Side-chain edits in a nanobody against a Nif11 domain-containing protein

A helical surface rich in leucine and methionine offers few hydrogen-bonding partners, so a binder must recognize it largely by shape. A Nif11 domain-containing protein from Nostocales poses this problem for a nanobody. All structures and outcomes here are computed from models of the complex, not measured.

Target sequence, possibly a single domain: MNESLNAAQSELQVMEFLAAALQDKVLLDQLMEAMGAKDNAAIITMAVEHGYNFSQESLHQGLTKIFHLMTPIMQEQNLAVSEE

Starting nanobody: QVQLQESGGGLVQAGGSLRLSCAASGNIRQFLAMGWYRQAPGKEREFVAGIAFFGSTRYADSVKGRFTISRDNAKNTVYLQMNSLKPEDTAVYYCAVLQLVPGRGPRLLDYWGQGTQVTVSS

The two are predicted to dock like this:
Amino acid sequence: MNESLNAAQSELQVMEFLAAALQDKVLLDQLMEAMGAKDNAAIITMAVEHGYNFSQESLHQGLTKIFHLMTPIMQEQNLAVSEE
Amino acid sequence: QVQLQESGGGLVQAGGSLRLSCAASGNIRQFLAMGWYRQAPGKEREFVAGIAFFGSTRYADSVKGRFTISRDNAKNTVYLQMNSLKPEDTAVYYCAVLQLVPGRGPRLLDYWGQGTQVTVSS
Repeated sequence: MNESLNAAQSELQVMEFLAAALQDKVLLDQLMEAMGAKDNAAIITMAVEHGYNFSQESLHQGLTKIFHLMTPIMQEQNLAVSEE
Repeated sequence: QVQLQESGGGLVQAGGSLRLSCAASGNIRQFLAMGWYRQAPGKEREFVAGIAFFGSTRYADSVKGRFTISRDNAKNTVYLQMNSLKPEDTAVYYCAVLQLVPGRGPRLLDYWGQGTQVTVSS
């Protein structure tokens, strides 16, 4: 990734690419095959071909955030600890 | 509009097994993730298990090793296999999905089914 994209913009590119793939059966099938093979270079090449630019680190961080979005954020998980 | 229908709950003895199903009204491949949550009377809803569109799974510590989440894309269905059930697993179990809205970045859109009761007797 060149220096014209910062980390936050790179992660947004990951999420926009994933959103596009979820709407395109052919792209989604290709993406799933590359993910099963753990071929991050192929994923990034697909993304570039569709107008999206991100690093392998940003791809990893974006996928990791999906798991955080699956877990409810509970107010009380920090009530006893974060109150001082 | 997404509609979710849970099934497979029931009354079972401790140590027993149940398999929950969640059928979605749309193609489940278009969701970033699907998951199971549960709520016991007088308690807050808690995460149980989730499966991302790329197949990775996540479990609450209280169910690891006993519960397995899976999906069947041909049937648009997500499953929760629950083994070695304990009375503490008694709850209404809800299916939920995570969507990504194109052009607006990631958004958490929680769609919840009506739930299915699981009751584990001692």

Numbering is sequential along each chain, not by an antibody scheme. Edits belong to the binder, and three-letter names denote target residues unless marked otherwise. Each candidate is built on and compared with the incumbent, the best design so far.

Candidate 1 combines L32E in CDR1 with L100W in CDR3, replacing leucines that meet Leu22 and Met15/Leu18/Ala19, respectively. It scores far below the starting design and cannot be placed reliably. A charge against leucine or an oversized indole may be responsible.

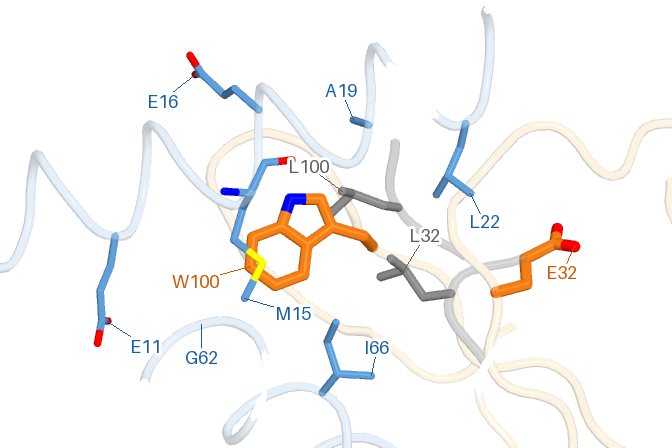
L100W and L32E, overlaid on the earlier pose near target Met15, Ala19 and Leu22, with old side chains gray, new ones orange and target residues blue. In every panel, a dashed line is a polar contact in that particular model; the text counts only contacts that most of the models share.

Candidate 2 makes R29M, where arginine rests on Leu28, plus Q30F and G50I, at positions grazing Leu22 and Met70. It is a poorer predicted binder, with a pose too uncertain to show why.

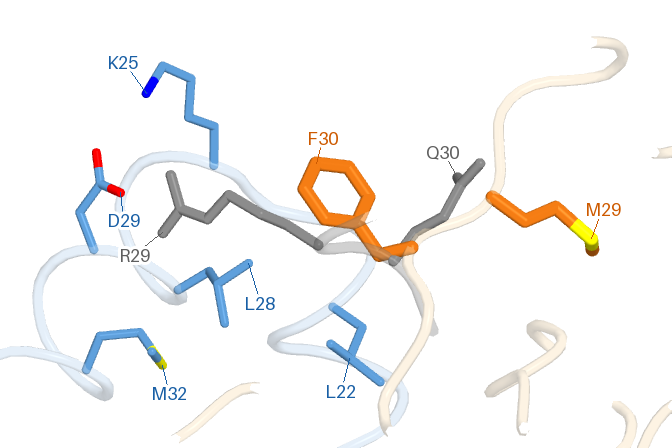
Q30F and R29M, overlaid on the earlier pose near target Leu22 and Leu28.

Candidate 3 carries M34W, L98G and L100R, whose original residues respectively brush Met70, meet Ile66/Leu69 and cover Met15/Leu18/Ala19. It scores far lower, without a dependable pose. Removing two leucines plausibly strips away nonpolar packing.

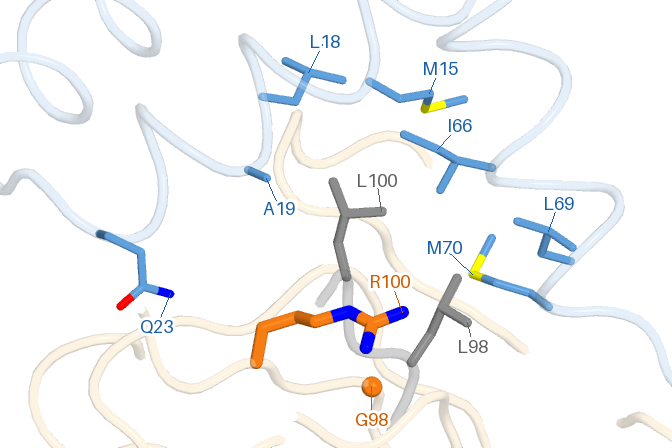
L100R and L98G, overlaid on the earlier pose near target Ala19 and Leu69.

Candidate 4 pairs F53M in CDR2 with P106F. The phenylalanine spans Leu18, Leu22, Leu28, Leu31, Met32 and Met35, while the proline meets Met15. This is expected to be a much weaker binder, and no clear pose emerges. Losing the ring or the proline's rigidity could explain it.

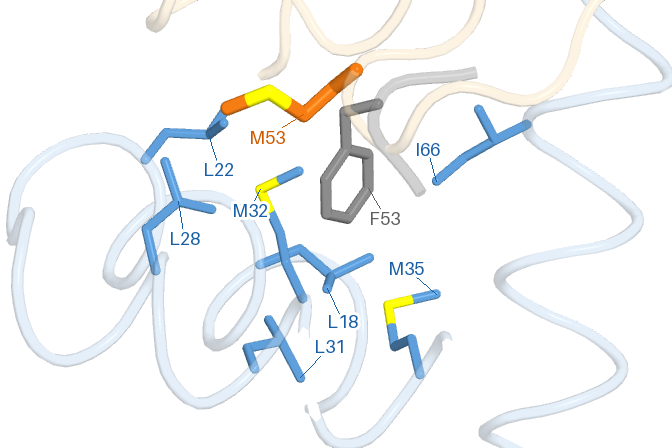
F53M among target Leu22, Leu28, Met32 and Met35.

Candidate 5 introduces L98Q, where leucine contacts Ile66 and Leu69, and P102L, where proline has no lasting contact. It scores about level and is not kept. In a shifted pose, binder Gln98 only grazes Leu69, but binder Leu102 reaches Glu16 and Ala19, perhaps compensating.

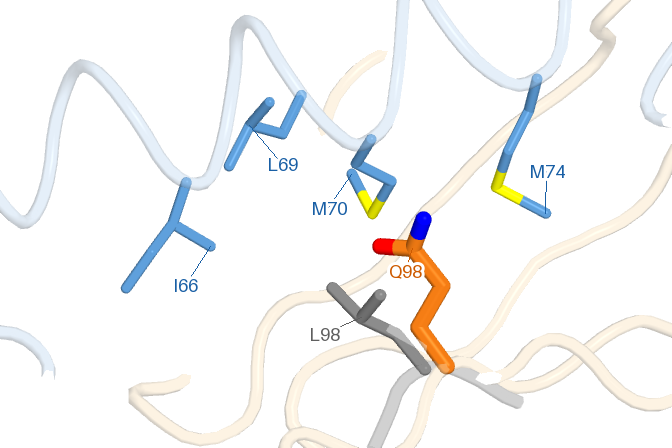
L98Q beside target Ile66 and Leu69.

Candidate 6 makes A33I, F53V and R58N. The alanine skims Ile66 and Met70, the phenylalanine covers the patch around Leu28, and the arginine lies on Phe67. It scores above the starting design and becomes the incumbent. The pose shifts: binder Ile33 presses against Ile66 and Met70, the asparagine retains Phe67, and the valine merely brushes Leu22 and Met32. Fuller packing at position 33 may outweigh the lost ring, although no edit is isolated.

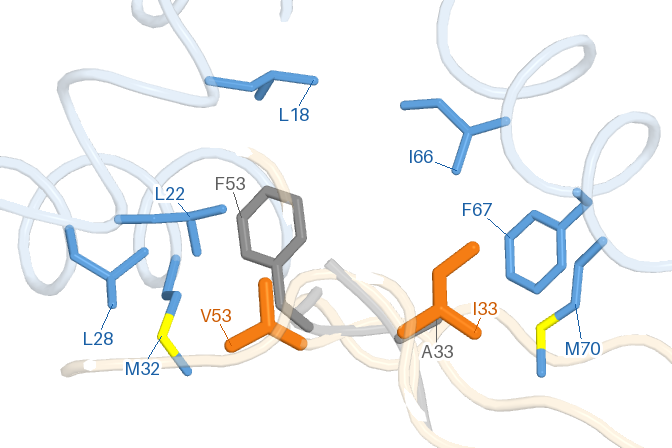
F53V and A33I near target Leu22, Met32, Ile66 and Met70.

Candidate 7 joins A52L, where alanine touches Phe67, with G103Y, where glycine's backbone hydrogen-bonds to Glu16. It is a better predicted binder, and both edits carry forward. As the pose adjusts, binder Leu52 spans Ile66, Phe67 and Met70, while the tyrosine finds no stable partner. The leucine's added nonpolar surface is the likelier contributor.

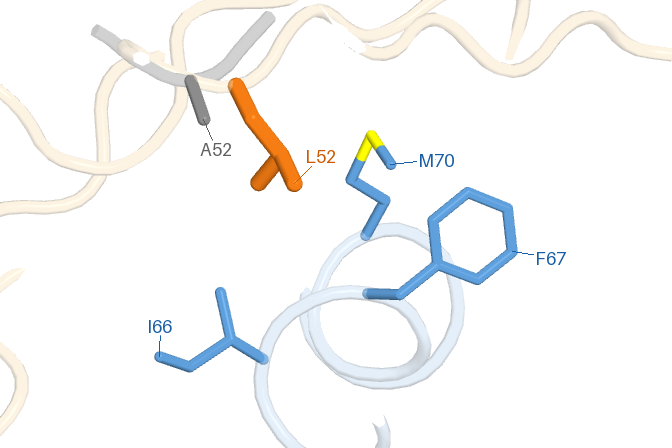
A52L beside target Ile66, Phe67 and Met70.

Candidate 8 applies L32A and V53I to residues now contacting Leu22/Ile66 and Leu22/Leu28. It is far inferior by the score and has no trustworthy pose. Alanine may leave a gap, or isoleucine may crowd its neighbors.

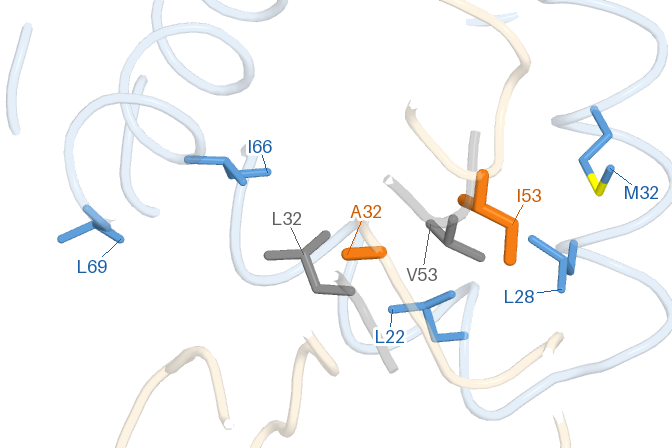
V53I and L32A near target Leu22, Leu28 and Ile66.

Candidate 9 makes L32F and L100E, replacing leucines on Leu22/Ile66 and Leu18/Ala19/Leu22. It scores below the incumbent. The pose moves and the phenylalanine adds Leu18, but the glutamate only skims Leu22, suggesting that a carboxylate suits this nonpolar patch poorly.

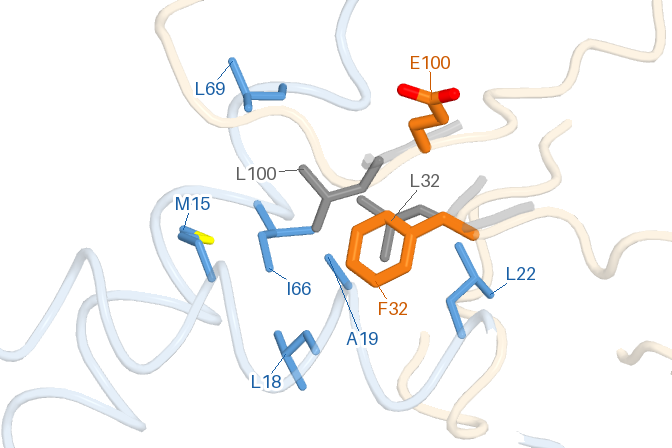
L32F and L100E near target Leu18, Ala19, Leu22 and Ile66.

Candidate 10 combines I51T, L98Y and G105L. The old leucine meets Leu69 and Ile73, while the isoleucine and glycine graze Met70 and Glu16. It is a much poorer predicted binder. None of the new residues holds a contact, and binder Leu100 loses Leu22. Tyrosine may not fit the leucine's space.

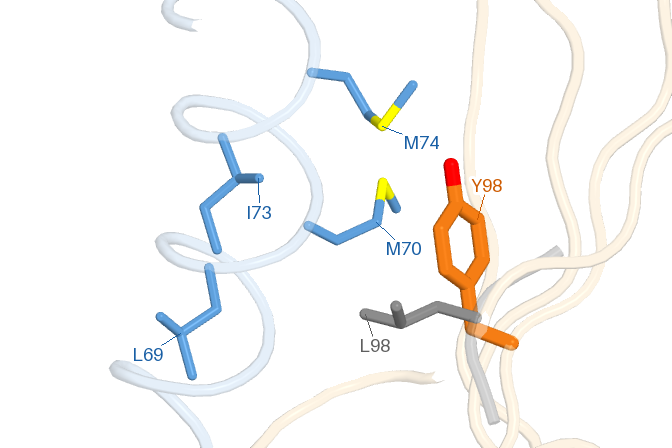
L98Y near target Leu69 and Ile73.

Candidate 11 carries G50S, T57S and V101Y, at positions lightly touching Met70, Phe67 and Ala19. It scores far below the incumbent and cannot be positioned with confidence. Such marginal contacts do not explain the drop.

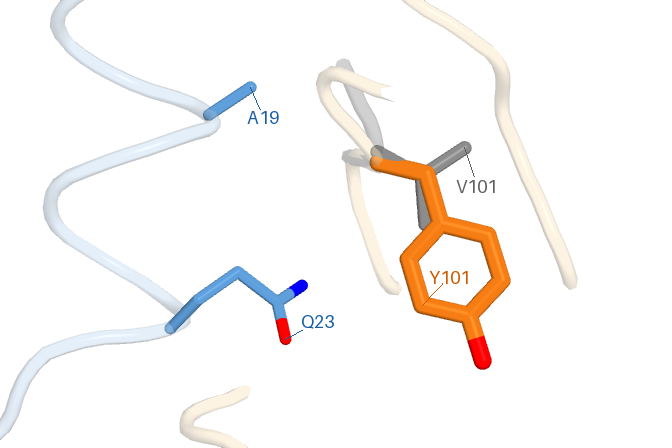
V101Y near target Ala19 and Gln23.

Candidate 12 pairs I51V, where isoleucine brushes Met70, with L100F, where leucine covers Leu18, Ala19 and Leu22. It is expected to be a weaker binder. Valine keeps the light contact, while phenylalanine trades Leu18 for Met15, suggesting that shape matters here alongside hydrophobicity.

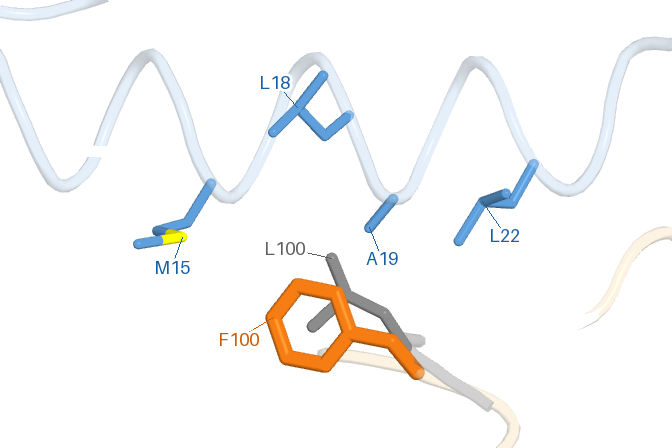
L100F beside target Met15, Leu18, Ala19 and Leu22.

Candidate 13 makes L32I, where leucine meets Leu22 and Ile66, and S56E, where serine has no persistent partner. It is superior by the score and becomes the incumbent. Isoleucine keeps both contacts, glutamate lies against Phe67, presumably through its methylenes, and a shifted pose brings binder Trp112 onto Ile73. Either edit could underlie the gain.

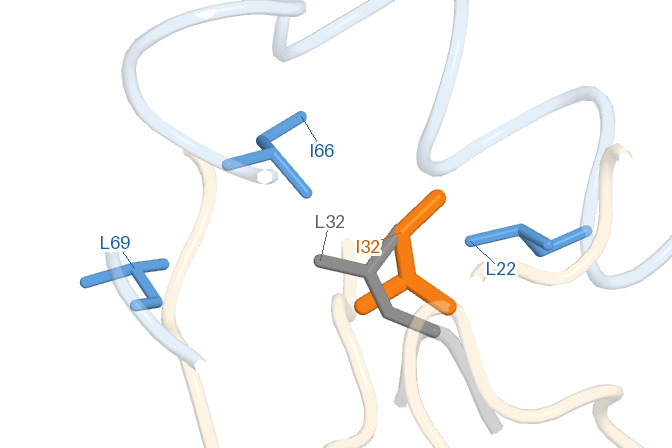
L32I near target Leu22, Ile66 and Leu69.

Candidate 14 introduces I51M, F54N and N58S. The isoleucine grazes Met70, the phenylalanine nestles among Leu18, Leu31, Met32, Met35 and Leu63, and the original asparagine meets Phe67. It scores far lower. Binder Asn54 retains only Met35 while the other two positions keep their partners, pointing to lost aromatic packing.

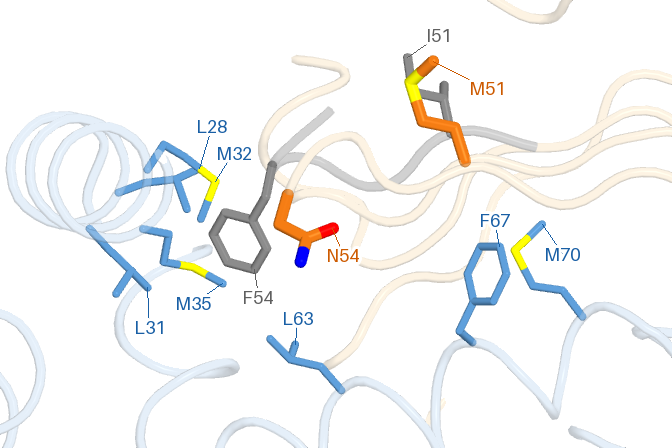
F54N and I51M near target Leu31, Met35, Leu63 and Met70.

Candidate 15 combines F31Y, at a position without stable contact, and T57I, where threonine skims Phe67. It scores about the same, so the incumbent stays. Neither side chain gains a partner, consistent with peripheral roles.

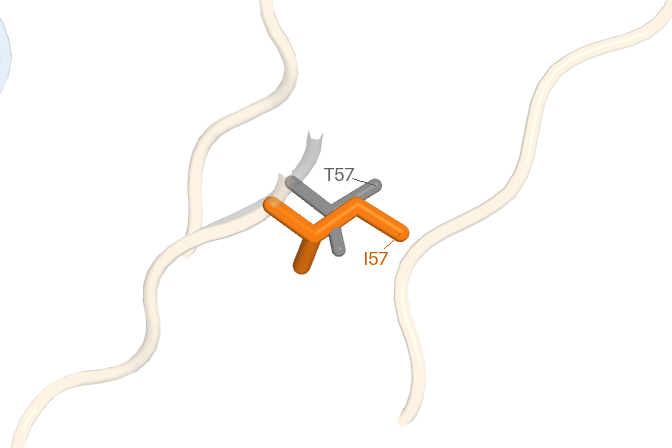
T57I, with no target residue close enough to draw.

Candidate 16 makes Q30R and R107E. The glutamine contacts Leu28 and shares a backbone hydrogen bond with Leu22, while the original arginine has no regular partner. It is a far poorer predicted binder. The pose shifts, binder Arg30 only brushes Leu22, and binder Arg29 and Pro106 lose Gln23 and Leu12, respectively. The altered charges may disturb both loops.

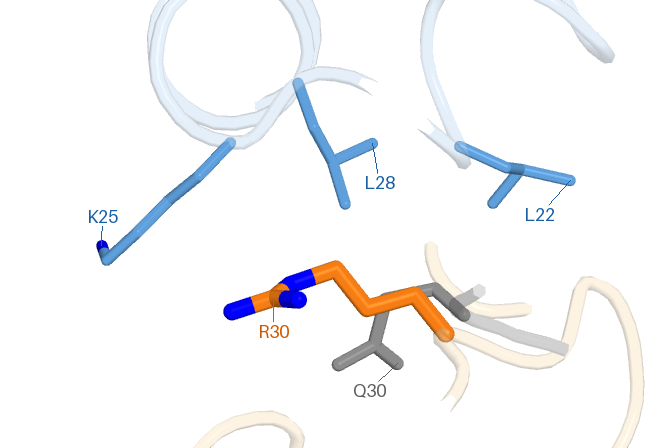
Q30R near target Leu22, Lys25 and Leu28.

Candidate 17 applies F54V, N58M and L100I to residues occupying the pocket around Met35, touching Phe67 and covering Leu18/Ala19/Leu22, respectively. It is much inferior by the score. In an altered pose, valine keeps only Leu31 and Met35, methionine retains Phe67, and isoleucine meets Met15 and Ala19. An underfilled pocket probably contributes.

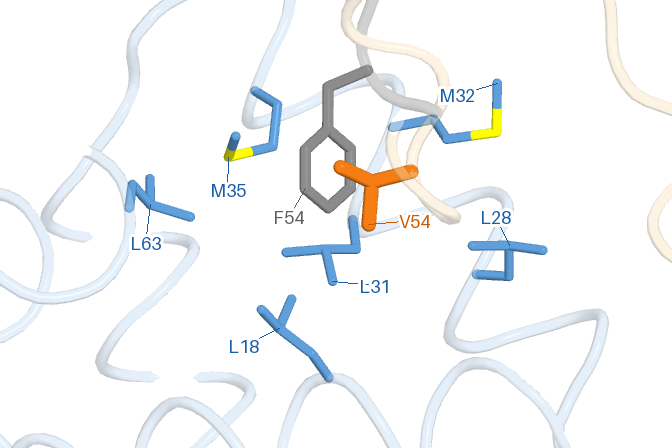
F54V among target Leu18, Leu31, Met32, Met35 and Leu63.

Candidate 18 combines Q30R, T57I and V101K, replacing the glutamine on Leu22/Leu28 and residues grazing Phe67 and Ala19. It scores about level with the incumbent and is not adopted. All three new residues make only light contact, while binder Arg29 exchanges Gln23 for a salt bridge with Asp29. Q30R is thus tolerable here, suggesting that candidate 16 suffers from R107E or lacks this compensation.

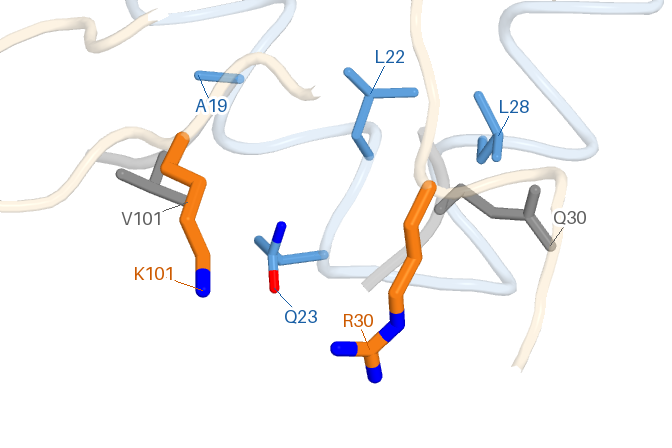
Q30R and V101K near target Ala19, Leu22, Gln23 and Leu28.

The best design is candidate 13, carrying L32I, A33I, A52L, F53V, S56E, R58N and G103Y. It scores far above the start, and its interface is modeled with moderate confidence.

Final sequence: QVQLQESGGGLVQAGGSLRLSCAASGNIRQFIIMGWYRQAPGKEREFVAGILVFGETNYADSVKGRFTISRDNAKNTVYLQMNSLKPEDTAVYYCAVLQLVPYRGPRLLDYWGQGTQVTVSS

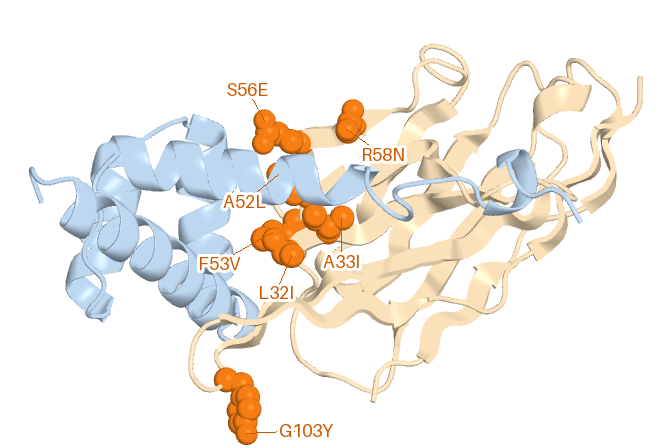
The final complex, with the target pale blue, the binder pale orange and side chains that differ from the start as orange spheres.

The predictions favor closely fitted nonpolar side chains. Binder Ile32, Ile33 and Leu52 supply branched aliphatic packing across target Leu22, Ile66, Phe67, Leu69 and Met70. Binder Phe54 places a large ring among target Leu18, Leu31, Met32, Met35 and Leu63, while valine suffices next door at position 53. Leucines at binder positions 98 and 100 cover target Leu69 and Leu18/Ala19/Leu22, and the framework aromatics Tyr37, Phe47 and Trp112 engage target Met70, Thr71 and Ile73. Polar residues are accommodated at binder positions 29 and 30, which form hydrogen bonds, and at 56 and 58, beside target Phe67.

Because every candidate combines edits, individual preferences remain inferences. With that limit, the predictions argue against a small or polar residue at binder position 54, charge or aromatic bulk at 100, alanine or glutamate at 32, and glycine or tyrosine at 98.